Mutations in a nanobody designed against a class II aldolase/adducin family protein

The target was a class II aldolase/adducin family protein from Chloroflexota.

Target sequence: MKWEKERKAVLETACKMLELGLTVGSSGNVSLRLGGEELLAITPSGHYYDELSPEDIIVTDFEGEVIEGEGAPSIELMMHVAIYKARPDVRAIVHFHSPFASVVAVMGDEIPPILEDQKVFLRGEVKVVPHLPPGSKELAEEVVKALGMQNAVILQNHGAVCVGPGLKEALNACLYLEKTAMAFVFATLAGRARLSHPGERRWT

Starting nanobody, numbered sequentially rather than by an antibody scheme: EVQLQASGGGLVQAGGSLRLSCAASRSISEFYIMGWYRQAPGKQRELVASINNEGSTAYPDSVKGRFAISRDNAENTVYLQMNSLKPEDTAVYYCNTVTKDLKTFWGQGTQVTVSS

Backbone model:
Amino acid sequence: MKWEKERKAVLETACKMLELGLTVGSSGNVSLRLGGEELLAITPSGHYYDELSPEDIIVTDFEGEVIEGEGAPSIELMMHVAIYKARPDVRAIVHFHSPFASVVAVMGDEIPPILEDQKVFLRGEVKVVPHLPPGSKELAEEVVKALGMQNAVILQNHGAVCVGPGLKEALNACLYLEKTAMAFVFATLAGRARLSHPGERRWT
Amino acid sequence: EVQLQASGGGLVQAGGSLRLSCAASRSISEFYIMGWYRQAPGKQRELVASINNEGSTAYPDSVKGRFAISRDNAENTVYLQMNSLKPEDTAVYYCNTVTKDLKTFWGQGTQVTVSS
């Protein structure tokens, strides 16, 4: 099997995402940039991750052409490709639908810098991308813009995306985003948000 | 269509400096990000430096503090200043860009050789 190690790692990460409660059912997707080439390994569309084997992980180029694997790649493929093009430092992407990130996705408010581990692992604020059709060019462009040099972005009425220099780092960023979103939501409900930077807008 | 022309490579002694240039056929204000990559014989191409349209830069640890990327919008050119060069920096250096419509274009490589 070509790219066996990488395809196994993508599947293991997707299964871990489900186990950790970062998504439910068959939602979400995981990809890994394959080294030195404009190729990526990505989860297929429409499958439960615990029913997949490594050969079900699809390898595509950055034009969306399937190089290895049977079946269709995730419908979010072009969003992953756009991020990889714009962020040469990113080697892994996790798109997920966790509970508190989803609450923020419904709220539509960006998360200001509020926790120290947010600064370390997410690299600052977490922006919210406007609601746009999954798989569209417009969504991919807005995600790249909102992500900037950060490691996390929230998709309004949809879910979230985290990135990293590897699968472990990208998955960890998902956990830190969920923690940060939970803190933001509860602090907001209590009327007690305190920004970490003087001079930033107070939450009301 | 974007044409990128990389230049400034050559032979230099260890500890020396070189400045690479990447001239673009269109205004670089239209680009989302520009980058420099290198490929040594038998190795995979690797990122050396990147600069986005907001001026944010990124470097791998192997060159951080020795290499600096900059851009000049008036000249439609991106530069890579390489200082304190080591023999392991020997490679073909390529520039690339990703345009705002997320298309990728590569320039031709320029050879950098660092002798001991």
């Amino acid at each position: 099997m070509k790219w066996e190690k990488e395809r196994k790692a993508v599947l293991e990460t997707a299964c871990k995402m489900l186990e950790l409660g970062l998504t439910v059912g068959s939602s979400g997707n995981v990809s890994l940039r394959l080294g030195g080439e404009e190729l990526l390994a990505i989860t297929p569309s429409g499958h439960y991750y615990d029913e997949l084997s490594p050969e079900d992980i699809i390898v595509t180029d950055f034009e969306g052409e399937v190089i290895e694997g049977e079946g269709a790649p995730s419908i979010e493929l072009m969003m992953h490709v756009a991020i990889y093009k714009a962020r040469p430092d990113v080697r892994a992407i996790v798109h997920f639908h966790s509970p508190f990130a989803s609450v923020v996705a419904v709220m539509g408010d960006e998360i200001p810098p509020i926790l120290e581990d947010q600064k370390v692992f997410l690299r600052g604020e977490v922006k919210v991308v406007p609601h746009l059709p999954p798989g569209s060019k417009e969504l991919a462009e807005e995600v790249v813009k909102a992500l900037g040099m950060q490691n996390a972005v929230i998709l309004q009425n949809h879910g979230a995306v985290c990135v990293g220099p590897g699968l472990k780092e990208a998955l960890n960023a998902c956990l830190y985003l969920e923690k940060t979103a939970m803190a933001f939501v509860f602090a907001t409900l209590a009327g007690r948000a305190r920004l970490s930077h003087p001079g930033e807008r107070r939450w009301t | 269509e974007v044409q990128l022309q990389a230049s400034g490579g050559g032979l230099v002694q260890a500890g020396g400096s070189l400045r690479l240039s990447c001239a673009a056929s269109r205004s670089i204000s239209e680009f989302y990000i520009m980058g420099w990559y290198r490929q040594a014989p038998g190795k995979q191409r690797e990122l050396v430096a990147s600069i986005n349209n907001e001026g944010s830069t990124a470097y791998p640890d192997s060159v951080k503090g020795r290499f600096a990327i900059s851009r000049d919008n008036a000249e439609n050119t991106v530069y890579l200043q390489m200082n304190s060069l080591k023999p392991e920096d020997t490679a073909v250096y390529y520039c690339n860009t990703v345009t705002k419509d997320l298309k990728t274009f590569w320039g031709q490589g320029t050879q950098v050789t660092v002798s001991s």

All structures and binding effects described here were predicted by computation, and none was measured.

The first mutant, L102E, replaced a CDR3 leucine whose contacts were unknown, since the starting nanobody could not be placed reliably on the target. It ranked lower. Its own placement was also uncertain, so no contact explained the decline.

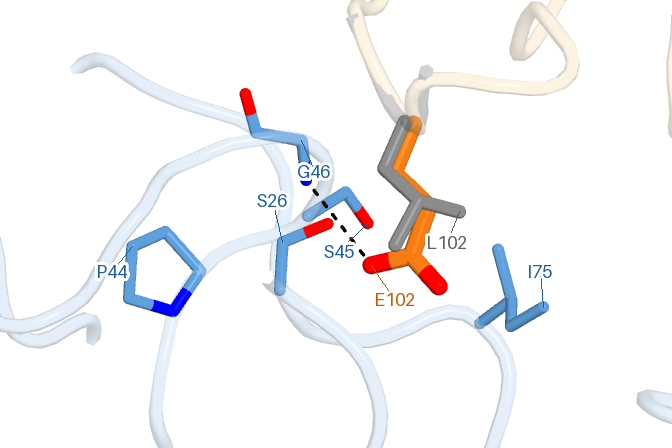
L102E near target Ser26, Pro44 and Ile75, with the old binder laid onto the new pose, the old side chain gray, the new one orange and target residues blue. Each close-up shows one of several predicted models, with close polar atoms joined by dashes; the text follows the consensus of the predictions, so the two can differ.

V98L lengthened another CDR3 residue with no assignable partner. The ranking was essentially unchanged. A defined binding mode was still lacking, and the starting nanobody remained the parent sequence.

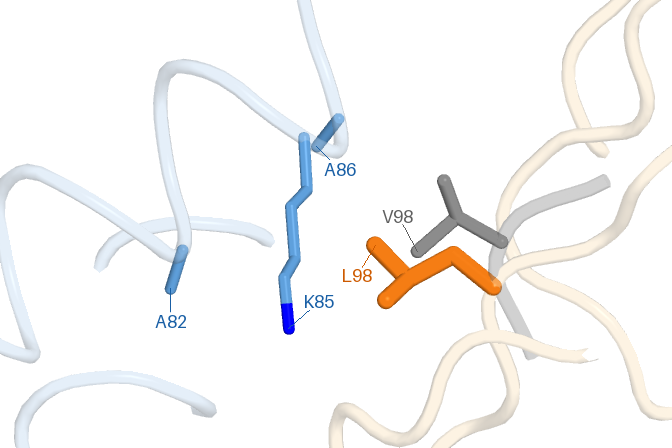
V98L with target Ala82, Lys85 and Ala86.

A58M exchanged a CDR2 alanine, likewise without known contacts, for methionine. The modelled interface improved, and this mutant became the parent sequence. The nanobody now took up a defined position, with Met58 against the target's loop residues Asp89 and Met149. The long, flexible side chain probably reached a surface that a methyl group could not.

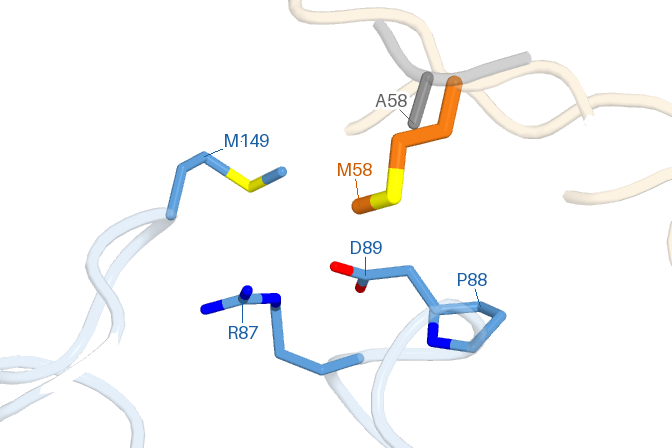
A58M with target Pro88, Asp89 and Met149.

L102Y altered a leucine that now lay against target Ala82 and Glu141 and made a backbone hydrogen bond to Lys85, all helical residues. The mutation was predicted to weaken binding greatly. No reliable complex remained, perhaps because the rigid ring was too large for the site.

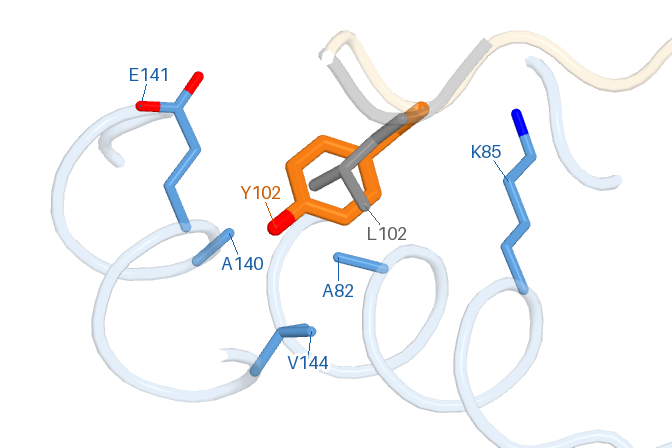
L102Y with target Ala82, Lys85 and Glu141.

In CDR1, Y32S removed a ring that rested on Ala86 and Val144 in the target's helices. This mutant ranked lower. Its orientation became uncertain, suggesting that serine was too small and polar to cover that nonpolar patch.

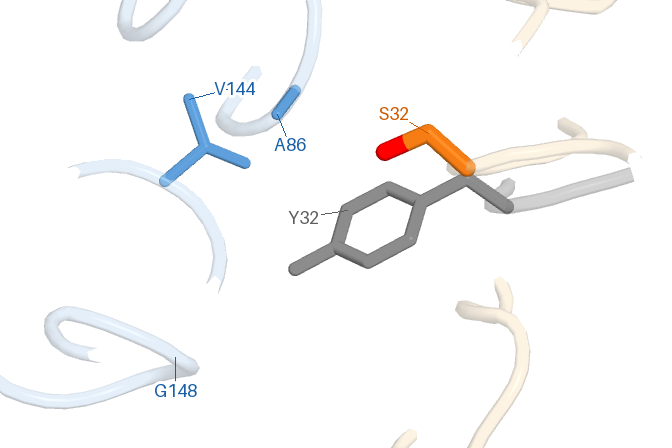
Y32S with target Ala86 and Val144.

L102S put a small hydroxyl-bearing residue in place of the leucine touching target Ala82 and Glu141. The modelled interface deteriorated sharply. The nanobody lost its defined position, although serine could in principle make the same backbone hydrogen bond, which implied that the leucine side chain itself mattered.

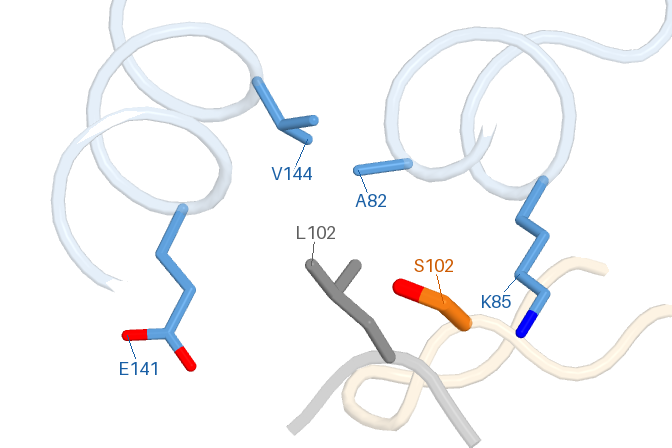
L102S with target Ala82, Lys85 and Glu141.

V98Y introduced an aromatic ring where valine had contacted target Lys85. It was predicted to impair binding. The complex could no longer be modelled with confidence, possibly for lack of room beside the lysine.

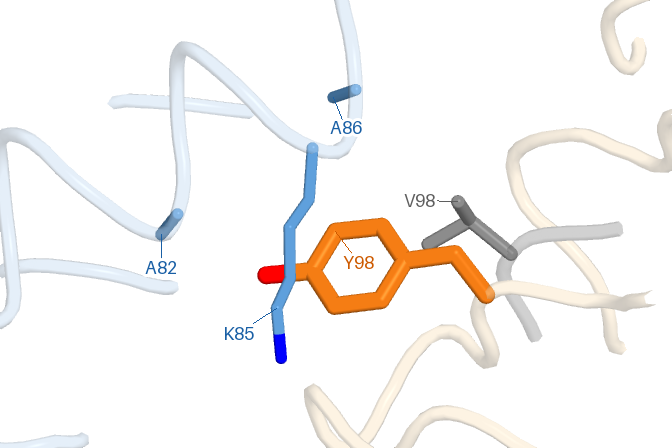
V98Y with target Ala82, Lys85 and Ala86.

Y32H substituted histidine for the tyrosine lying over target Ala86 and Val144. Predicted binding stayed about level, and the parent sequence kept tyrosine. Histidine preserved both contacts, so a flat aromatic ring appeared to matter more than the tyrosine hydroxyl.

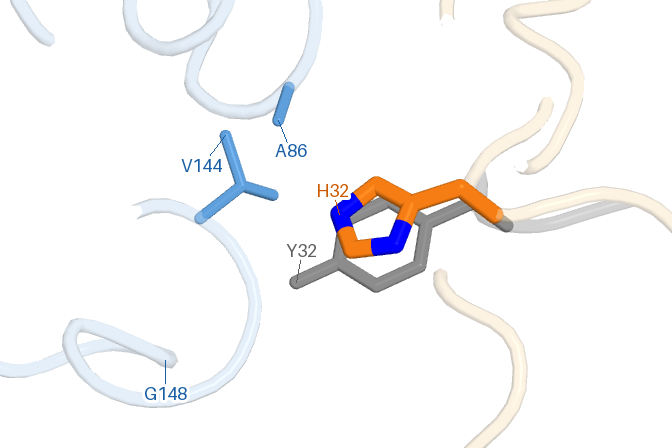
Y32H with target Ala86 and Val144.

V98I added one methylene group to the valine adjoining target Lys85. The mutant ranked far lower and had no dependable binding mode. A tight steric limit was plausible, but size alone could not explain why isoleucine fared worse than tyrosine. The neutral result with leucine had come before there was a defined interface to disturb.

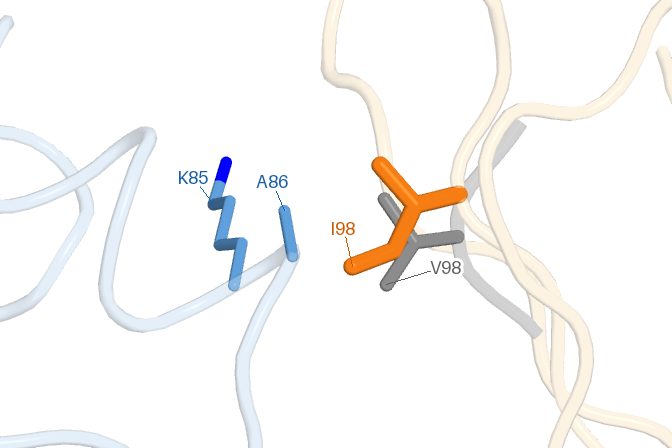
V98I with target Lys85 and Ala86.

I33S changed the CDR1 isoleucine that leaned on Pro88 in a target loop. The modelled interface deteriorated. Ser33 made no consistent contact with the target, and the likely cost was the loss of hydrocarbon packing against the proline ring.

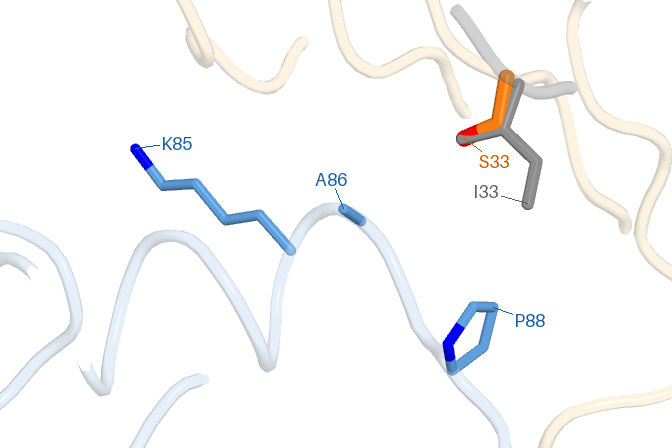
I33S with target Ala86 and Pro88.

S50A removed the hydroxyl from a CDR2 serine that only grazed target Pro88. The mutation was predicted to strengthen binding greatly and joined A58M in the parent sequence. Ala50 still only brushed the proline, while the nanobody's framework Gln44 lost a hydrogen bond to the backbone of target Gly36. The contacts therefore did not account for the gain. One possibility was that alanine avoided the cost of partly burying a polar group.

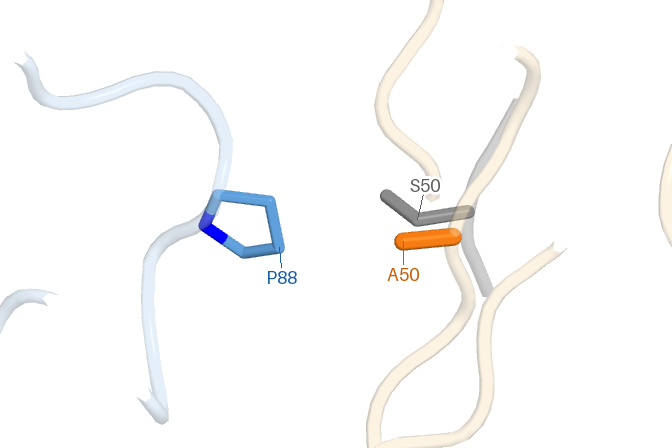
S50A with target Pro88.

M58W replaced the methionine that by now spanned target Pro88, Asp89 and Met149. The ranking fell steeply. The nanobody could not be placed reliably, presumably because a bulky indole could not follow the loop surface as a flexible chain did.

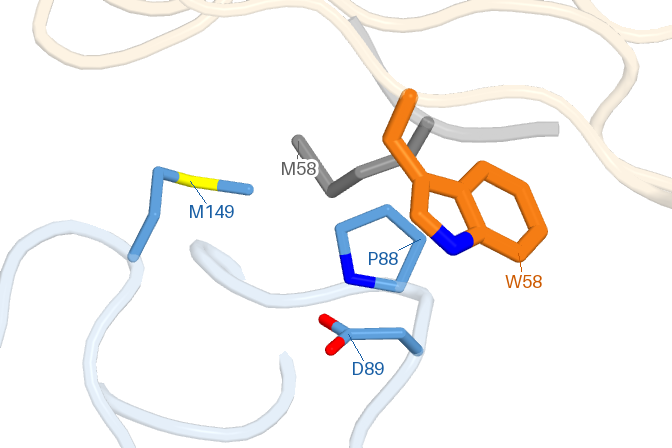
M58W with target Pro88, Asp89 and Met149.

Y32P put proline in place of the aromatic ring covering target Ala86 and Val144. It was predicted to impair binding severely. Pro32 had no lasting contact, and nanobody Gln44 parted from target Gly35. New contacts from nanobody Ala50, Met58 and Leu102 to target Pro88, Arg87 and Lys85, respectively, did not compensate. Besides removing the aromatic face, proline may have distorted the CDR1 backbone.

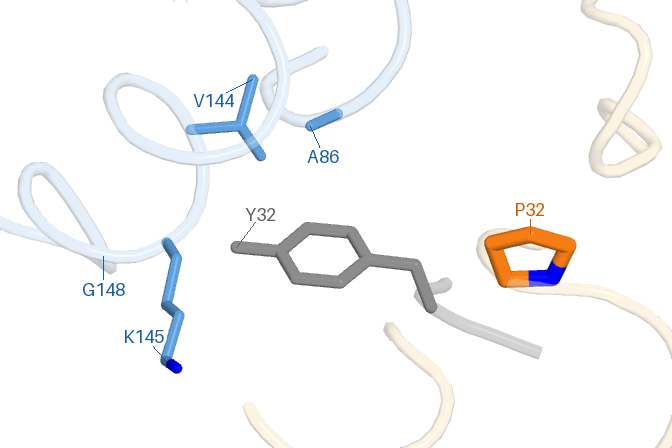
Y32P with target Ala86, Val144 and Lys145.

M58A restored the original alanine where methionine met target Pro88, Asp89 and Met149. The modelled interface deteriorated markedly. The defined binding mode disappeared, indicating that the reach of methionine was still needed with Ala50 present.

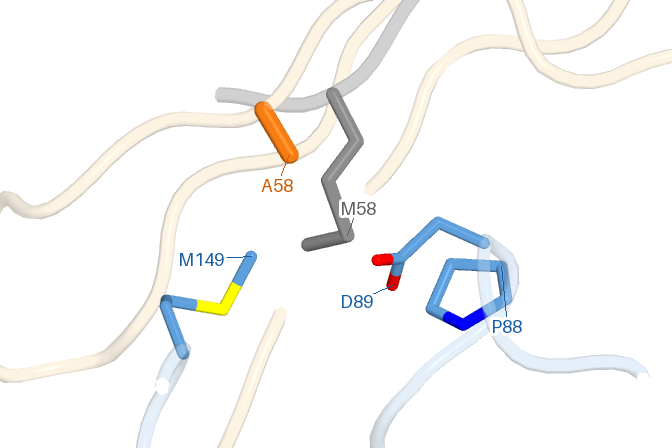
M58A with target Pro88, Asp89 and Met149.

N52D gave a negative charge to a CDR2 position in marginal contact with target Met149. This mutant ranked far lower, even though Asp52 settled against Met149 and nanobody Leu102 gained contact with target Val144. Stripping water from a carboxylate beside a nonpolar side chain may have cost more than the added packing returned.

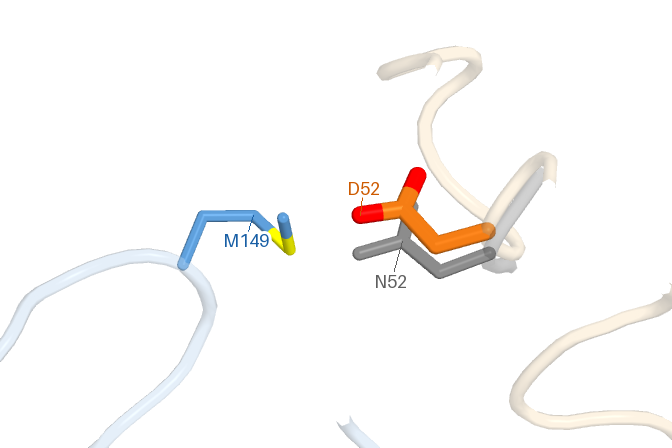
N52D with target Met149.

L102E was then made in the current parent sequence, where the leucine touched target Ala82 and kept its backbone hydrogen bond to Lys85. Binding was predicted to weaken substantially. No trustworthy placement remained, consistent with a charged group being poorly suited to the alanine surface and perhaps repelled by nearby target Glu141.

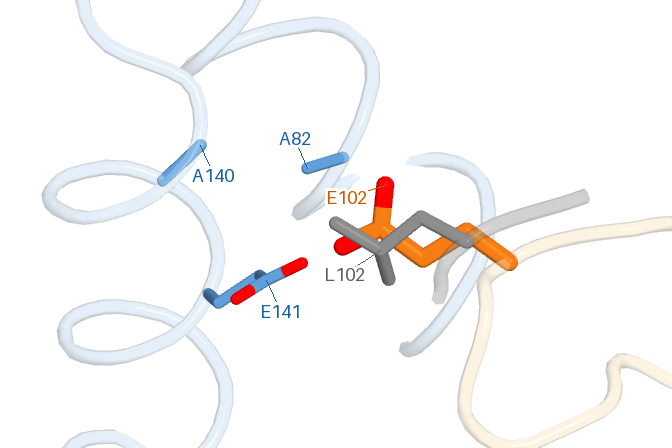
L102E with target Ala82, Ala140 and Glu141.

M58H placed an imidazole where methionine lay across target Pro88, Asp89 and Met149. The modelled interface deteriorated greatly. His58 retained only Asp89, while nanobody Gln44 regained its hydrogen bond to target Gly36 and lost contact with Gly35. The shorter, more polar ring apparently could not cover the nonpolar residues of this patch.

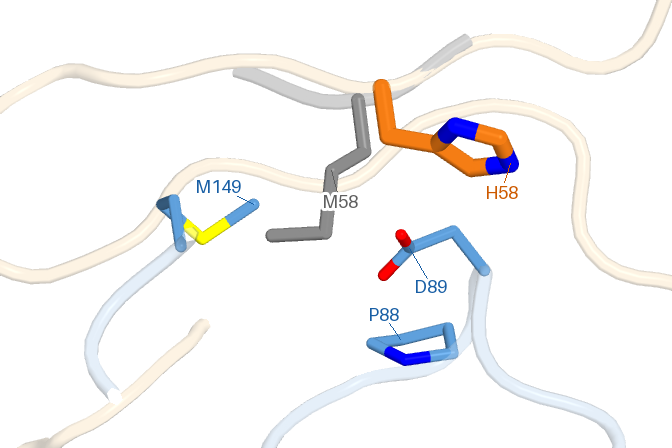
M58H with target Pro88, Asp89 and Met149.

I33V trimmed one carbon from the isoleucine resting on target Pro88. The mutation was predicted to improve binding and was carried into the parent sequence. Val33 kept the proline contact and also met target Ala86. Unlike serine, valine preserved a branched nonpolar surface, and its smaller size may have let CDR1 sit closer to the helix.

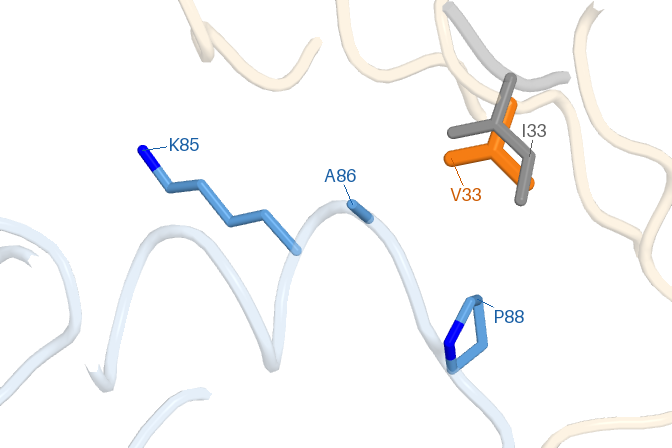
I33V with target Ala86 and Pro88.

The best design overall was I33V/S50A/A58M, which ranked far higher than the starting nanobody and had a confidently predicted interface.

Final sequence: EVQLQASGGGLVQAGGSLRLSCAASRSISEFYVMGWYRQAPGKQRELVAAINNEGSTMYPDSVKGRFAISRDNAENTVYLQMNSLKPEDTAVYYCNTVTKDLKTFWGQGTQVTVSS

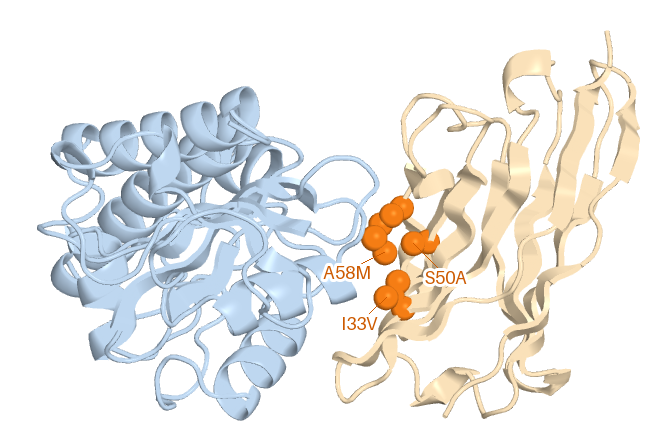
The whole final complex, with the target pale blue, the nanobody pale orange and the side chains changed by I33V/S50A/A58M as orange spheres.

The predictions favored closely sized, mostly nonpolar side chains around target Pro88 and the neighboring helices. Nanobody Val33, Leu47, Ala50 and Met58 all met that proline in the final model. Position 58 did best with flexible methionine, which also reached target Asp89 and Met149, whereas alanine, histidine and tryptophan were much poorer. Position 33 favored a compact branched hydrocarbon, and position 50 favored alanine over serine. Nanobody Ser56 touched target Met149, and Gln44 lay against target Gly35 and Gly36 with a hydrogen bond to the latter's backbone, but these positions, like Leu47, were never varied.

Along the helices, the predictions favored an aromatic ring at nanobody position 32 over target Val144, valine at 98 against Lys85, and leucine at 102 against Ala82, with its backbone hydrogen bond to Lys85. The changes to avoid were serine at 32, 33 or 102, proline at 32, a negative charge at 52 or 102, and added bulk at 58, 98 or 102.